# Antibody substitutions against a TIGR02450 family Trp-rich protein

The target was a TIGR02450 family Trp-rich protein from Burkholderiaceae.

Target sequence: MPQDQNFVDVKKLHHSKWTAVTPIERQKHFMVVQVIVPEDGSPIRQVVIEAVLTRQQKTIEWRSLKSREHWRSGWS

Starting Fv, numbered sequentially along each chain: VH: EVQLQQSGAELVRPGALVKLSCKASGFNFSESFIHWVKQRPEQGLEWIGWIFPLDNDAIYDPRFRGKASITADTSSNTAYLQLSSLTSEDAAVYYCATELISEDDFNLYWGQGTTLTVSA VL: DIQMTQSPSSLFASLGGKVTITCKASQDIKGNLAWFQHKPGKGPRLLIHYASNLQPGIPSRFSGSGSGRDYSFSISNLEPEDIATYYCLQLKLPWTFGGGTKLEIK

Structure prediction before any mutation:
């Protein structure tokens, strides 16, 4: 069915490994270093990912990891 | 069991070049992070830089650019530190170390060190 | 760079006694601090990470505490095997180390 998407298990987001399809500024390999849990009990929406070589972090919508245009699952 | 086995002691002359090795076992070397650290009695411990072996891509402390070159060979699970244009200031014990992070655990494993002597 | 000031540089203590070593960072490191033991002829050994988390297999007589810029490390009930040099390491890049504390036991 959605064969053009990565499978993302929300329960396994923490420390999941990702590879950017189009690396920018030596930022090719990433790890989810924080899952942002809303205090009000709302569903998880955002995570913090870290470029492992540079240790630069950014907050993204976890659903964006489904895009095979931008991400590969694992480090490759 | 996680191990970092470093190459043996080196005695070299000023101006020479040396390549030190750090062989890893017991963990996924390609997806690890290998640090190199210099130890001298009066200067203490100094971080040289680190490498991500999957990409063979390294970052250095500015004080070691031009002096140190860090590489990795994923086929042999070995990281290397190359030091060029050796002087007496390069005589030290050199360590490799790896950070291993899991969901519930953090560890920092060190090699046994390699002594580098630079003779006049 | 984050500077680490470790005190004292050397200690003399008695078996069964207690020692305390401190490290002060030049800025807030948010608990990103490790303590390790180094004995001659051996590789360093991690004792404590994130300021207070004792590593598996390390005796409970080792402890660490602190936050912000100020961190402490203690060994109680000293044993002969504790003769070593102890260092703090702040884990943000670039890594920086305390100057070390050489522990001698009489």
């Amino acid at each position: 069915m959605p064969q053009d998407q990565n499978f993302v298990d929300v329960k396994k987001l923490h420390h999941s490994k990702w590879t950017a399809v189009t690396p920018i500024e030596r930022q090719k390999h990433f790890m989810v270093v924080q899952v942002i849990v809303p205090e009000d009990g709302s569903p998880i929406r955002q995570v913090v990912i870290e470029a492992v070589l540079t240790r630069q972090q950014k907050t993204i919508e976890w659903r964006s990891l489904k895009s095979r245009e931008h991400w590969r699952s694992g480090w490759s | 069991e996680v191990q970092l086995q470093q190459s043996g002691a080196e005695l070299v002359r000023p101006g020479a070049l040396v390549k030190l090795s750090c062989k890893a076992s017991g963990f996924n070397f390609s997806e690890s992070f290998i640090h190199w650290v210099k130890q001298r009695p009066e200067q203490g411990l100094e971080w040289i830089g680190w490498i991500f072996p999957l990409d063979n891509d390294a970052i250095y402390d500015p004080r070691f650019r031009g002096k140190a070159s860090i590489t990795a060979d994923t086929s042999s699970n070995t990281a290397y530190l190359q030091l060029s244009s050796l002087t007496s200031e390069d005589a030290a014990v050199y360590y490799c170390a790896t950070e291993l992070i899991s969901e519930d655990d953090f560890n920092l494993y060190w090699g046994q060190g390699t002594t580098l002597t630079v003779s006049a | 760079d984050i500077q680490m000031t470790q005190s004292p540089s050397s200690l003399f203590a008695s078996l069964g006694g207690k020692v305390t070593i401190t490290c002060k960072a030049s800025q807030d490191i948010k608990g990103n601090l490790a303590w390790f033991q180094h004995k001659p002829g051996k590789g360093p050994r991690l004792l404590i990470h994130y300021a207070s988390n004792l590593q598996p297999g390390i005796p409970s007589r080792f402890s660490g505490s602190g936050s912000g810029r100020d961190y402490s490390f203690s060994i109680s009930n000293l044993e002969p095997e504790d003769i070593a040099t102890y260092y703090c390491l702040q884990l943000k890049l670039p890594w920086t180390f305390g100057g070390g504390t050489k522990l001698e036991i009489k």

All structures and outcomes described here were computed, not measured.

## Trial 1

VH received F to L at position 52 and D to E at position 55, both in CDR-H2. VH F52 had rested against target H29, V52 and W75, while VH D55 hydrogen-bonded to H29. The modelled interface deteriorated relative to the starting design. No reliable pose emerged, leaving the cause unresolved.

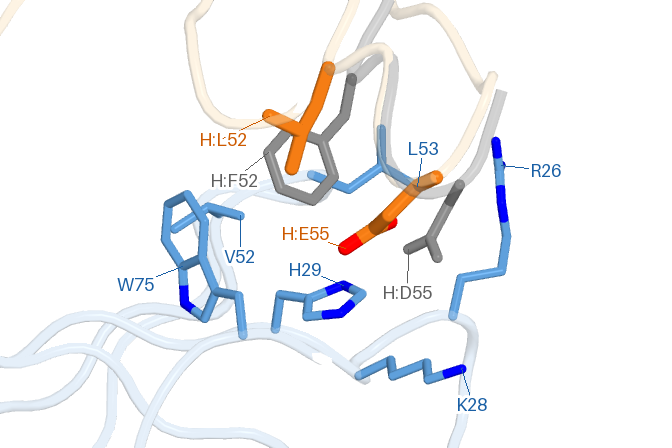
VH L52 and E55 near target H29, V52 and W75, with old side chains gray, new ones orange and target residues blue. These views use one predicted model apiece and draw its polar contacts as dashes; the text goes by what most predictions agree on, which may be fewer bonds.

## Trial 2

F to L at VH position 52 was now paired with D to P at VH position 105, a CDR-H3 site without steady contacts. The modelled interface improved, and this design became the current lead. VH L52 gave up target H29 and W75 to lie against V52 and L53, while VH I101 gained target V52 and W75. VH P105 made no steady contact. Nonpolar repacking or a stiffer loop may have helped, but neither substitution was isolated.

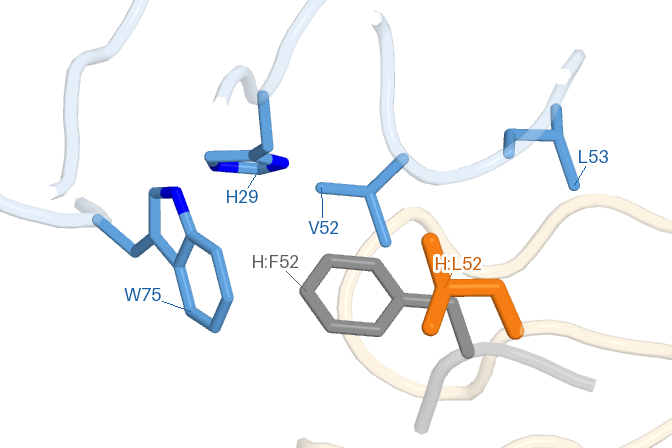
F to L at VH position 52, with target H29, V52, L53 and W75.

## Trial 3

The substitution was D to Y at VH position 57, where aspartate had formed a salt bridge with target R26 and touched L53. The modelled interface deteriorated sharply, with no dependable pose. A bulky, neutral ring could not supply the charge pair, which probably mattered.

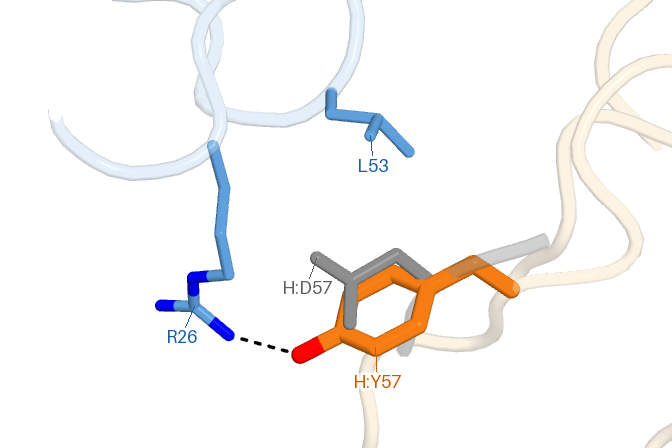
D to Y at VH position 57, with target R26 and L53.

## Trial 4

VH received D to S at position 55 and I to V at position 59. The aspartate had bonded to target H29, and the isoleucine had lain against L53 and T54. Together they made the modelled interface deteriorate. VH S55 only grazed H29, VH V59 kept just L53, and VH L52 lost its packing. Either shorter side chain may have lacked the necessary reach.

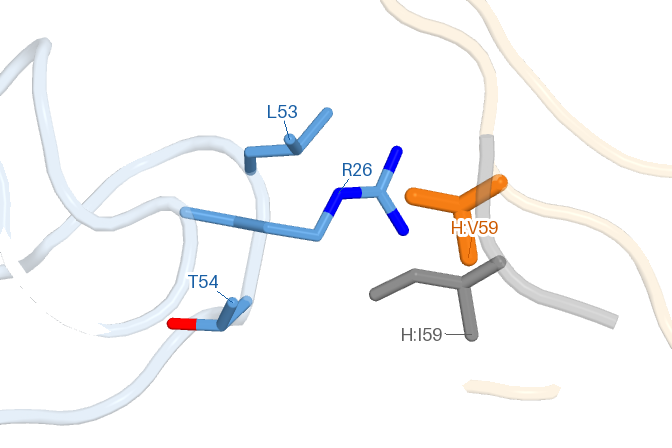
I to V at VH position 59, with target R26, L53 and T54.

## Trial 5

Next came L to Q at VH position 54, whose leucine had nestled against target H29 and W75. A large deterioration of the modelled interface followed, and the pose became uncertain. A polar amide was probably a poor partner for these two rings.

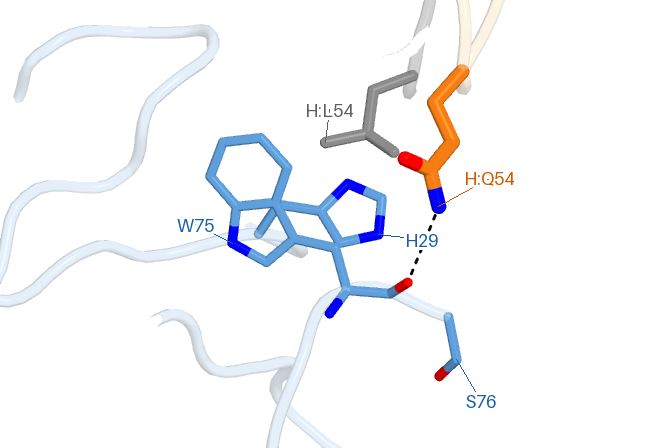
L to Q at VH position 54, with target H29, W75 and S76.

## Trial 6

In CDR-H3, S to G at VH position 102 removed a side chain that had brushed target H15 and M31. The modelled interface improved, making this the current lead. Glycine only skimmed H15, but VL L93 gained target T54 and R55, while VH F33 lost R55. Extra room or backbone freedom may have let the Fv settle differently.

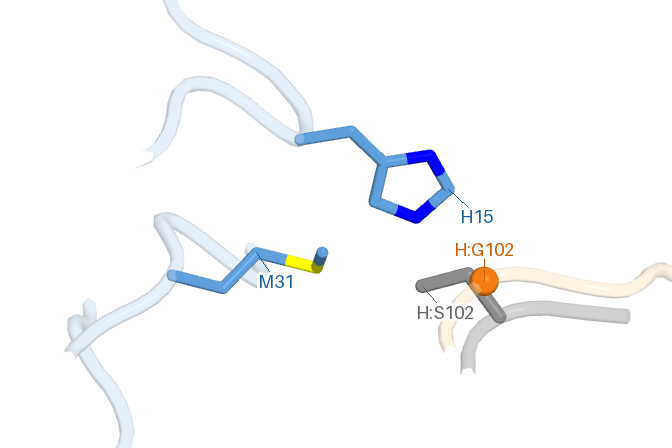
S to G at VH position 102, with target H15 and M31.

## Trial 7

D to E at VH position 55 was tried alone, lengthening the acid that bonded to target H29. The modelled interface was essentially unchanged, and the current lead stayed. Glutamate kept the hydrogen bond, added another to the H29 backbone and packed against that residue. The cost of ordering a longer side chain may have offset these gains.

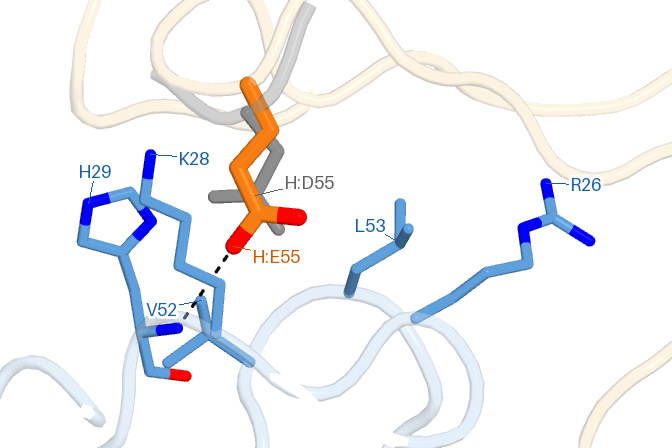
D to E at VH position 55, with target H29 and its neighbours R26, K28, V52 and L53.

## Trial 8

This trial combined E to Y at VH position 99 with L to F at VL position 91. The glutamate had formed a salt bridge with target R55; the leucine had no steady contact in the current lead. The modelled interface deteriorated greatly. VH Y99 scarcely reached R55, VL F91 found no partner, and VL L93 lost R55. The missing salt bridge was the likeliest cause, though it was not tested separately.

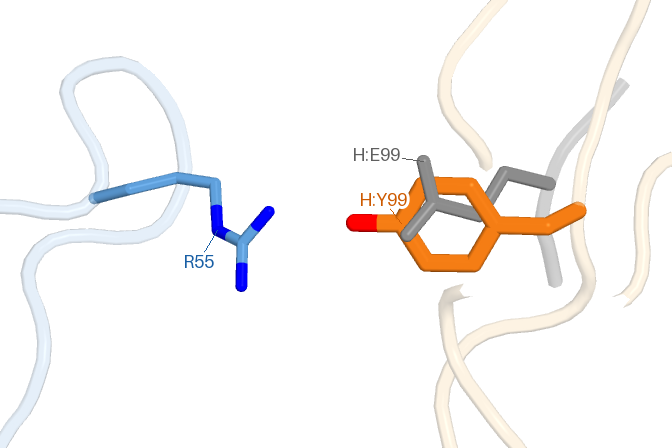
E to Y at VH position 99, with target R55.

## Trial 9

In CDR-H1, F to D at VH position 33 replaced a ring that had leaned on target V52. The modelled interface deteriorated severely, and no trustworthy pose remained. Burying a charge beside valine was probably costly, even with target R55 nearby.

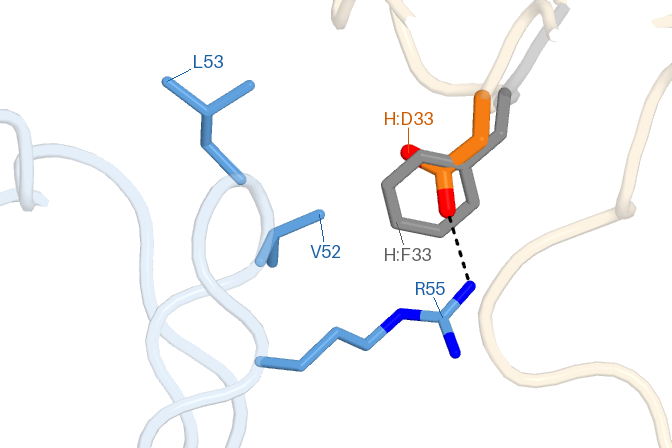
F to D at VH position 33, with target V52, L53 and R55.

## Trial 10

The substitution was L to Y at VL position 91, a CDR-L3 site still without a steady partner. The modelled interface held about level, so the leucine was retained. Tyrosine barely met target R55, suggesting that this position contributed little.

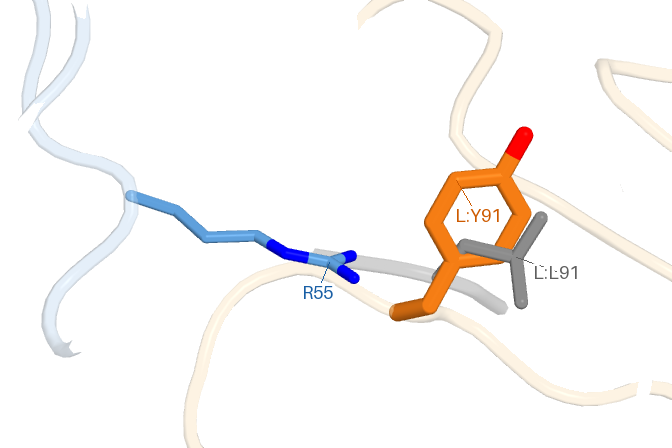
L to Y at VL position 91, with target R55.

## Trial 11

The ring beside target V52 was replaced again, by F to L at VH position 33. The modelled interface improved greatly, giving a new current lead. Leucine made only glancing contact with target V52 and R55, and VH I59 lost T54, so contacts did not explain the gain. A smaller residue that remained nonpolar may have relieved crowding.

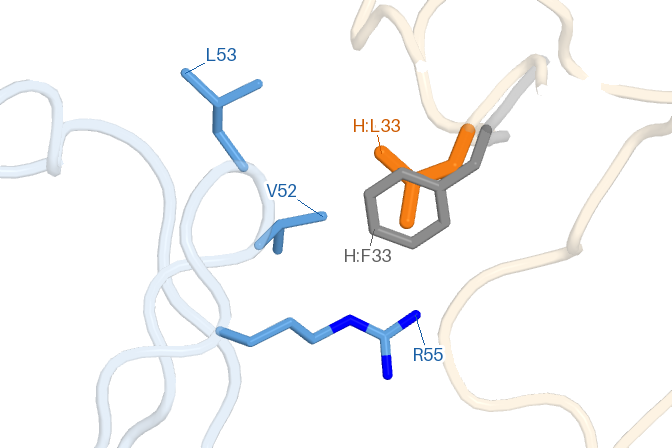
F to L at VH position 33, with target V52, L53 and R55.

## Trial 12

VH received L to W at position 52 and L to D at position 54. The first leucine had touched target V52 and L53, the second H29 and W75. The modelled interface deteriorated markedly. VH W52 spanned H29, V52 and W75, but VH D54 held no steady contact. As with glutamine, polarity at position 54 was a plausible cause, although tryptophan's bulk could have contributed.

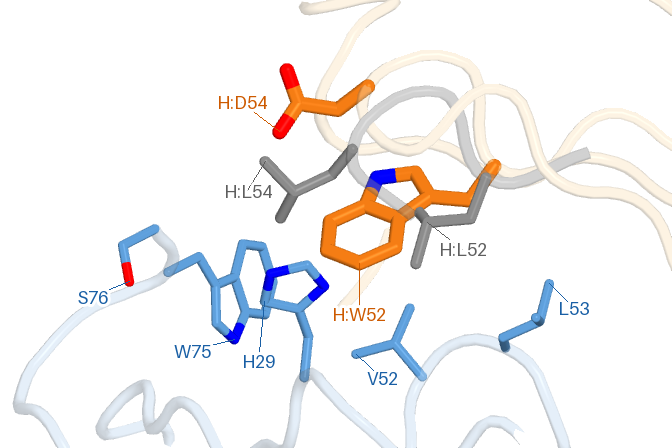
VH W52 and D54 replacing leucines near target H29, V52, L53 and W75.

## Trial 13

D to G at VH position 55 accompanied G to Y at VH position 102. The aspartate had bonded to target H29, while the glycine had lightly touched H15 and M31. The modelled interface deteriorated. VH Y102 lay against target M31, V33 and E50 and hydrogen-bonded to E50, but VH G55 hardly touched H29 and VH I101 lost M31. The new contacts apparently failed to repay these losses.

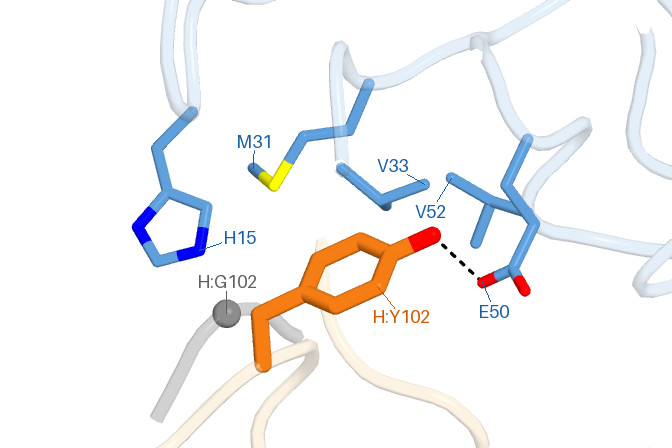
G to Y at VH position 102, with target H15, M31, V33, E50 and V52.

## Trial 14

I to T at VH position 59 altered a side chain resting on target L53. The result was a steep deterioration of the modelled interface. Threonine hydrogen-bonded to target R26, but it and VH L52 both lost L53, and VL L93 lost T54. Nonpolar cover here seemed more valuable than another hydrogen bond.

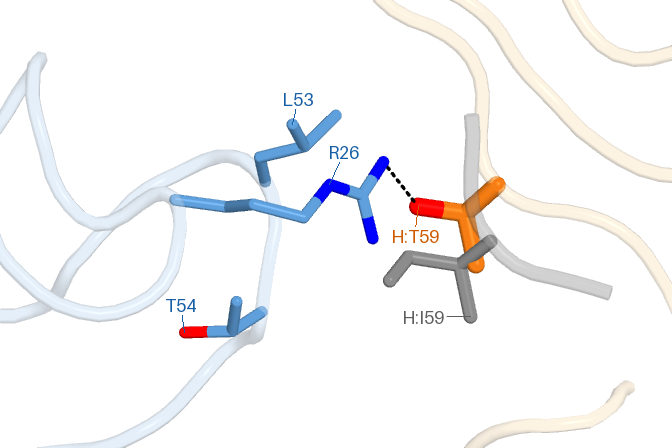
I to T at VH position 59, with target R26, L53 and T54.

## Trial 15

The same isoleucine against target L53 was changed by I to L at VH position 59. The modelled interface deteriorated here too, though less. Leucine touched both L53 and T54, while VL L93 lost T54. Since size and polarity were preserved, isoleucine's branching pattern probably fitted better.

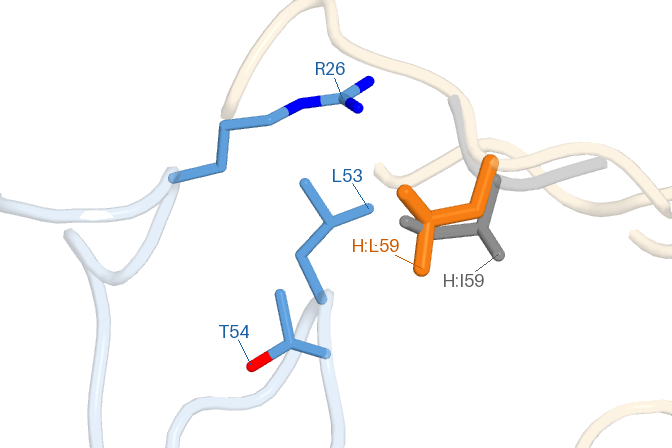
I to L at VH position 59, with target R26, L53 and T54.

## Trial 16

G to F at VH position 102 placed a ring where glycine had skimmed target H15 and M31. The modelled interface deteriorated. Phenylalanine settled against M31 and, as in the tyrosine design, VH I101 lost that contact. A large residue here appeared to displace a useful neighbour.

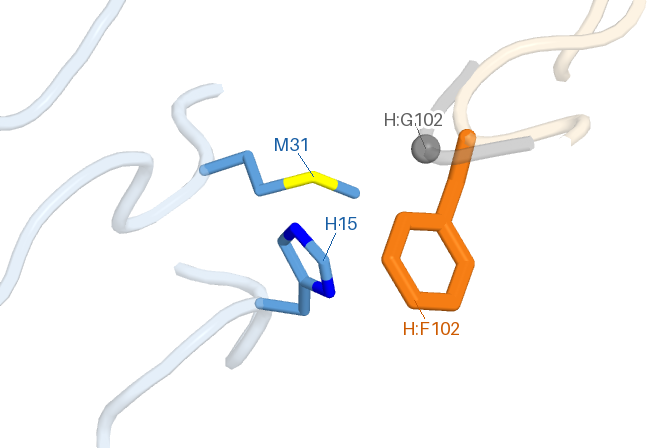
G to F at VH position 102, with target H15 and M31.

## Trial 17

D to F at VH position 55 replaced the hydrogen-bond partner of target H29. The modelled interface deteriorated substantially. The ring touched target H29, W75 and S76, but VH L52 lost V52 and L53, and VH L54 lost H29. Its bulk probably disturbed CDR-H2 packing, besides removing the bond.

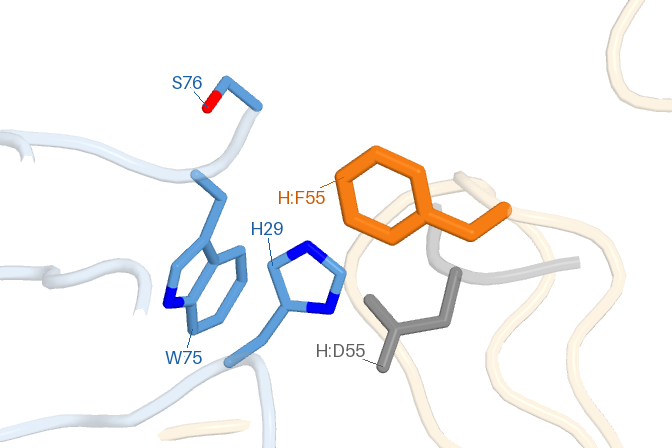
D to F at VH position 55, with target H29, W75 and S76 and the old binder laid onto the new pose.

## The final design and the target's preferences

The best design came from trial 11, with a confidently modelled interface greatly improved over the start. It carried four VH substitutions: F to L at positions 33 and 52, S to G at position 102, and D to P at position 105.

Final sequence: VH: EVQLQQSGAELVRPGALVKLSCKASGFNFSESLIHWVKQRPEQGLEWIGWILPLDNDAIYDPRFRGKASITADTSSNTAYLQLSSLTSEDAAVYYCATELIGEDPFNLYWGQGTTLTVSA VL: DIQMTQSPSSLFASLGGKVTITCKASQDIKGNLAWFQHKPGKGPRLLIHYASNLQPGIPSRFSGSGSGRDYSFSISNLEPEDIATYYCLQLKLPWTFGGGTKLEIK

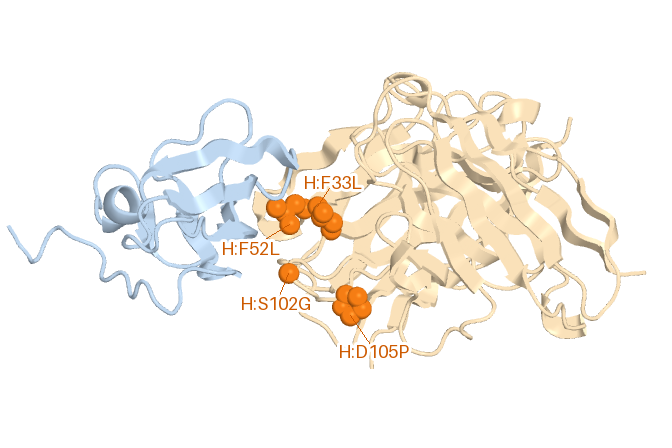
The final complex, with the target pale blue, the binder pale orange and side chains differing from the start as orange spheres.

The predictions favored nonpolar side chains over target V52, L53 and W75: leucine at VH positions 52 and 54 and isoleucine at 59, supported by VH W50 and I101, with VL L93 against target T54 and R55. Around these, they favored acids, with VH D57 paired to target R26, VH E99 to R55, and either aspartate or glutamate at VH position 55 bonded to H29. VH E31 also paired with target K17, but was never varied.

Less bulk was favored at VH positions 33 and 102, as leucine and glycine respectively. The predictions argued against polar residues at VH positions 33, 54 and 59, against trading the acids for rings, and against large side chains that gained contacts at their neighbours' expense.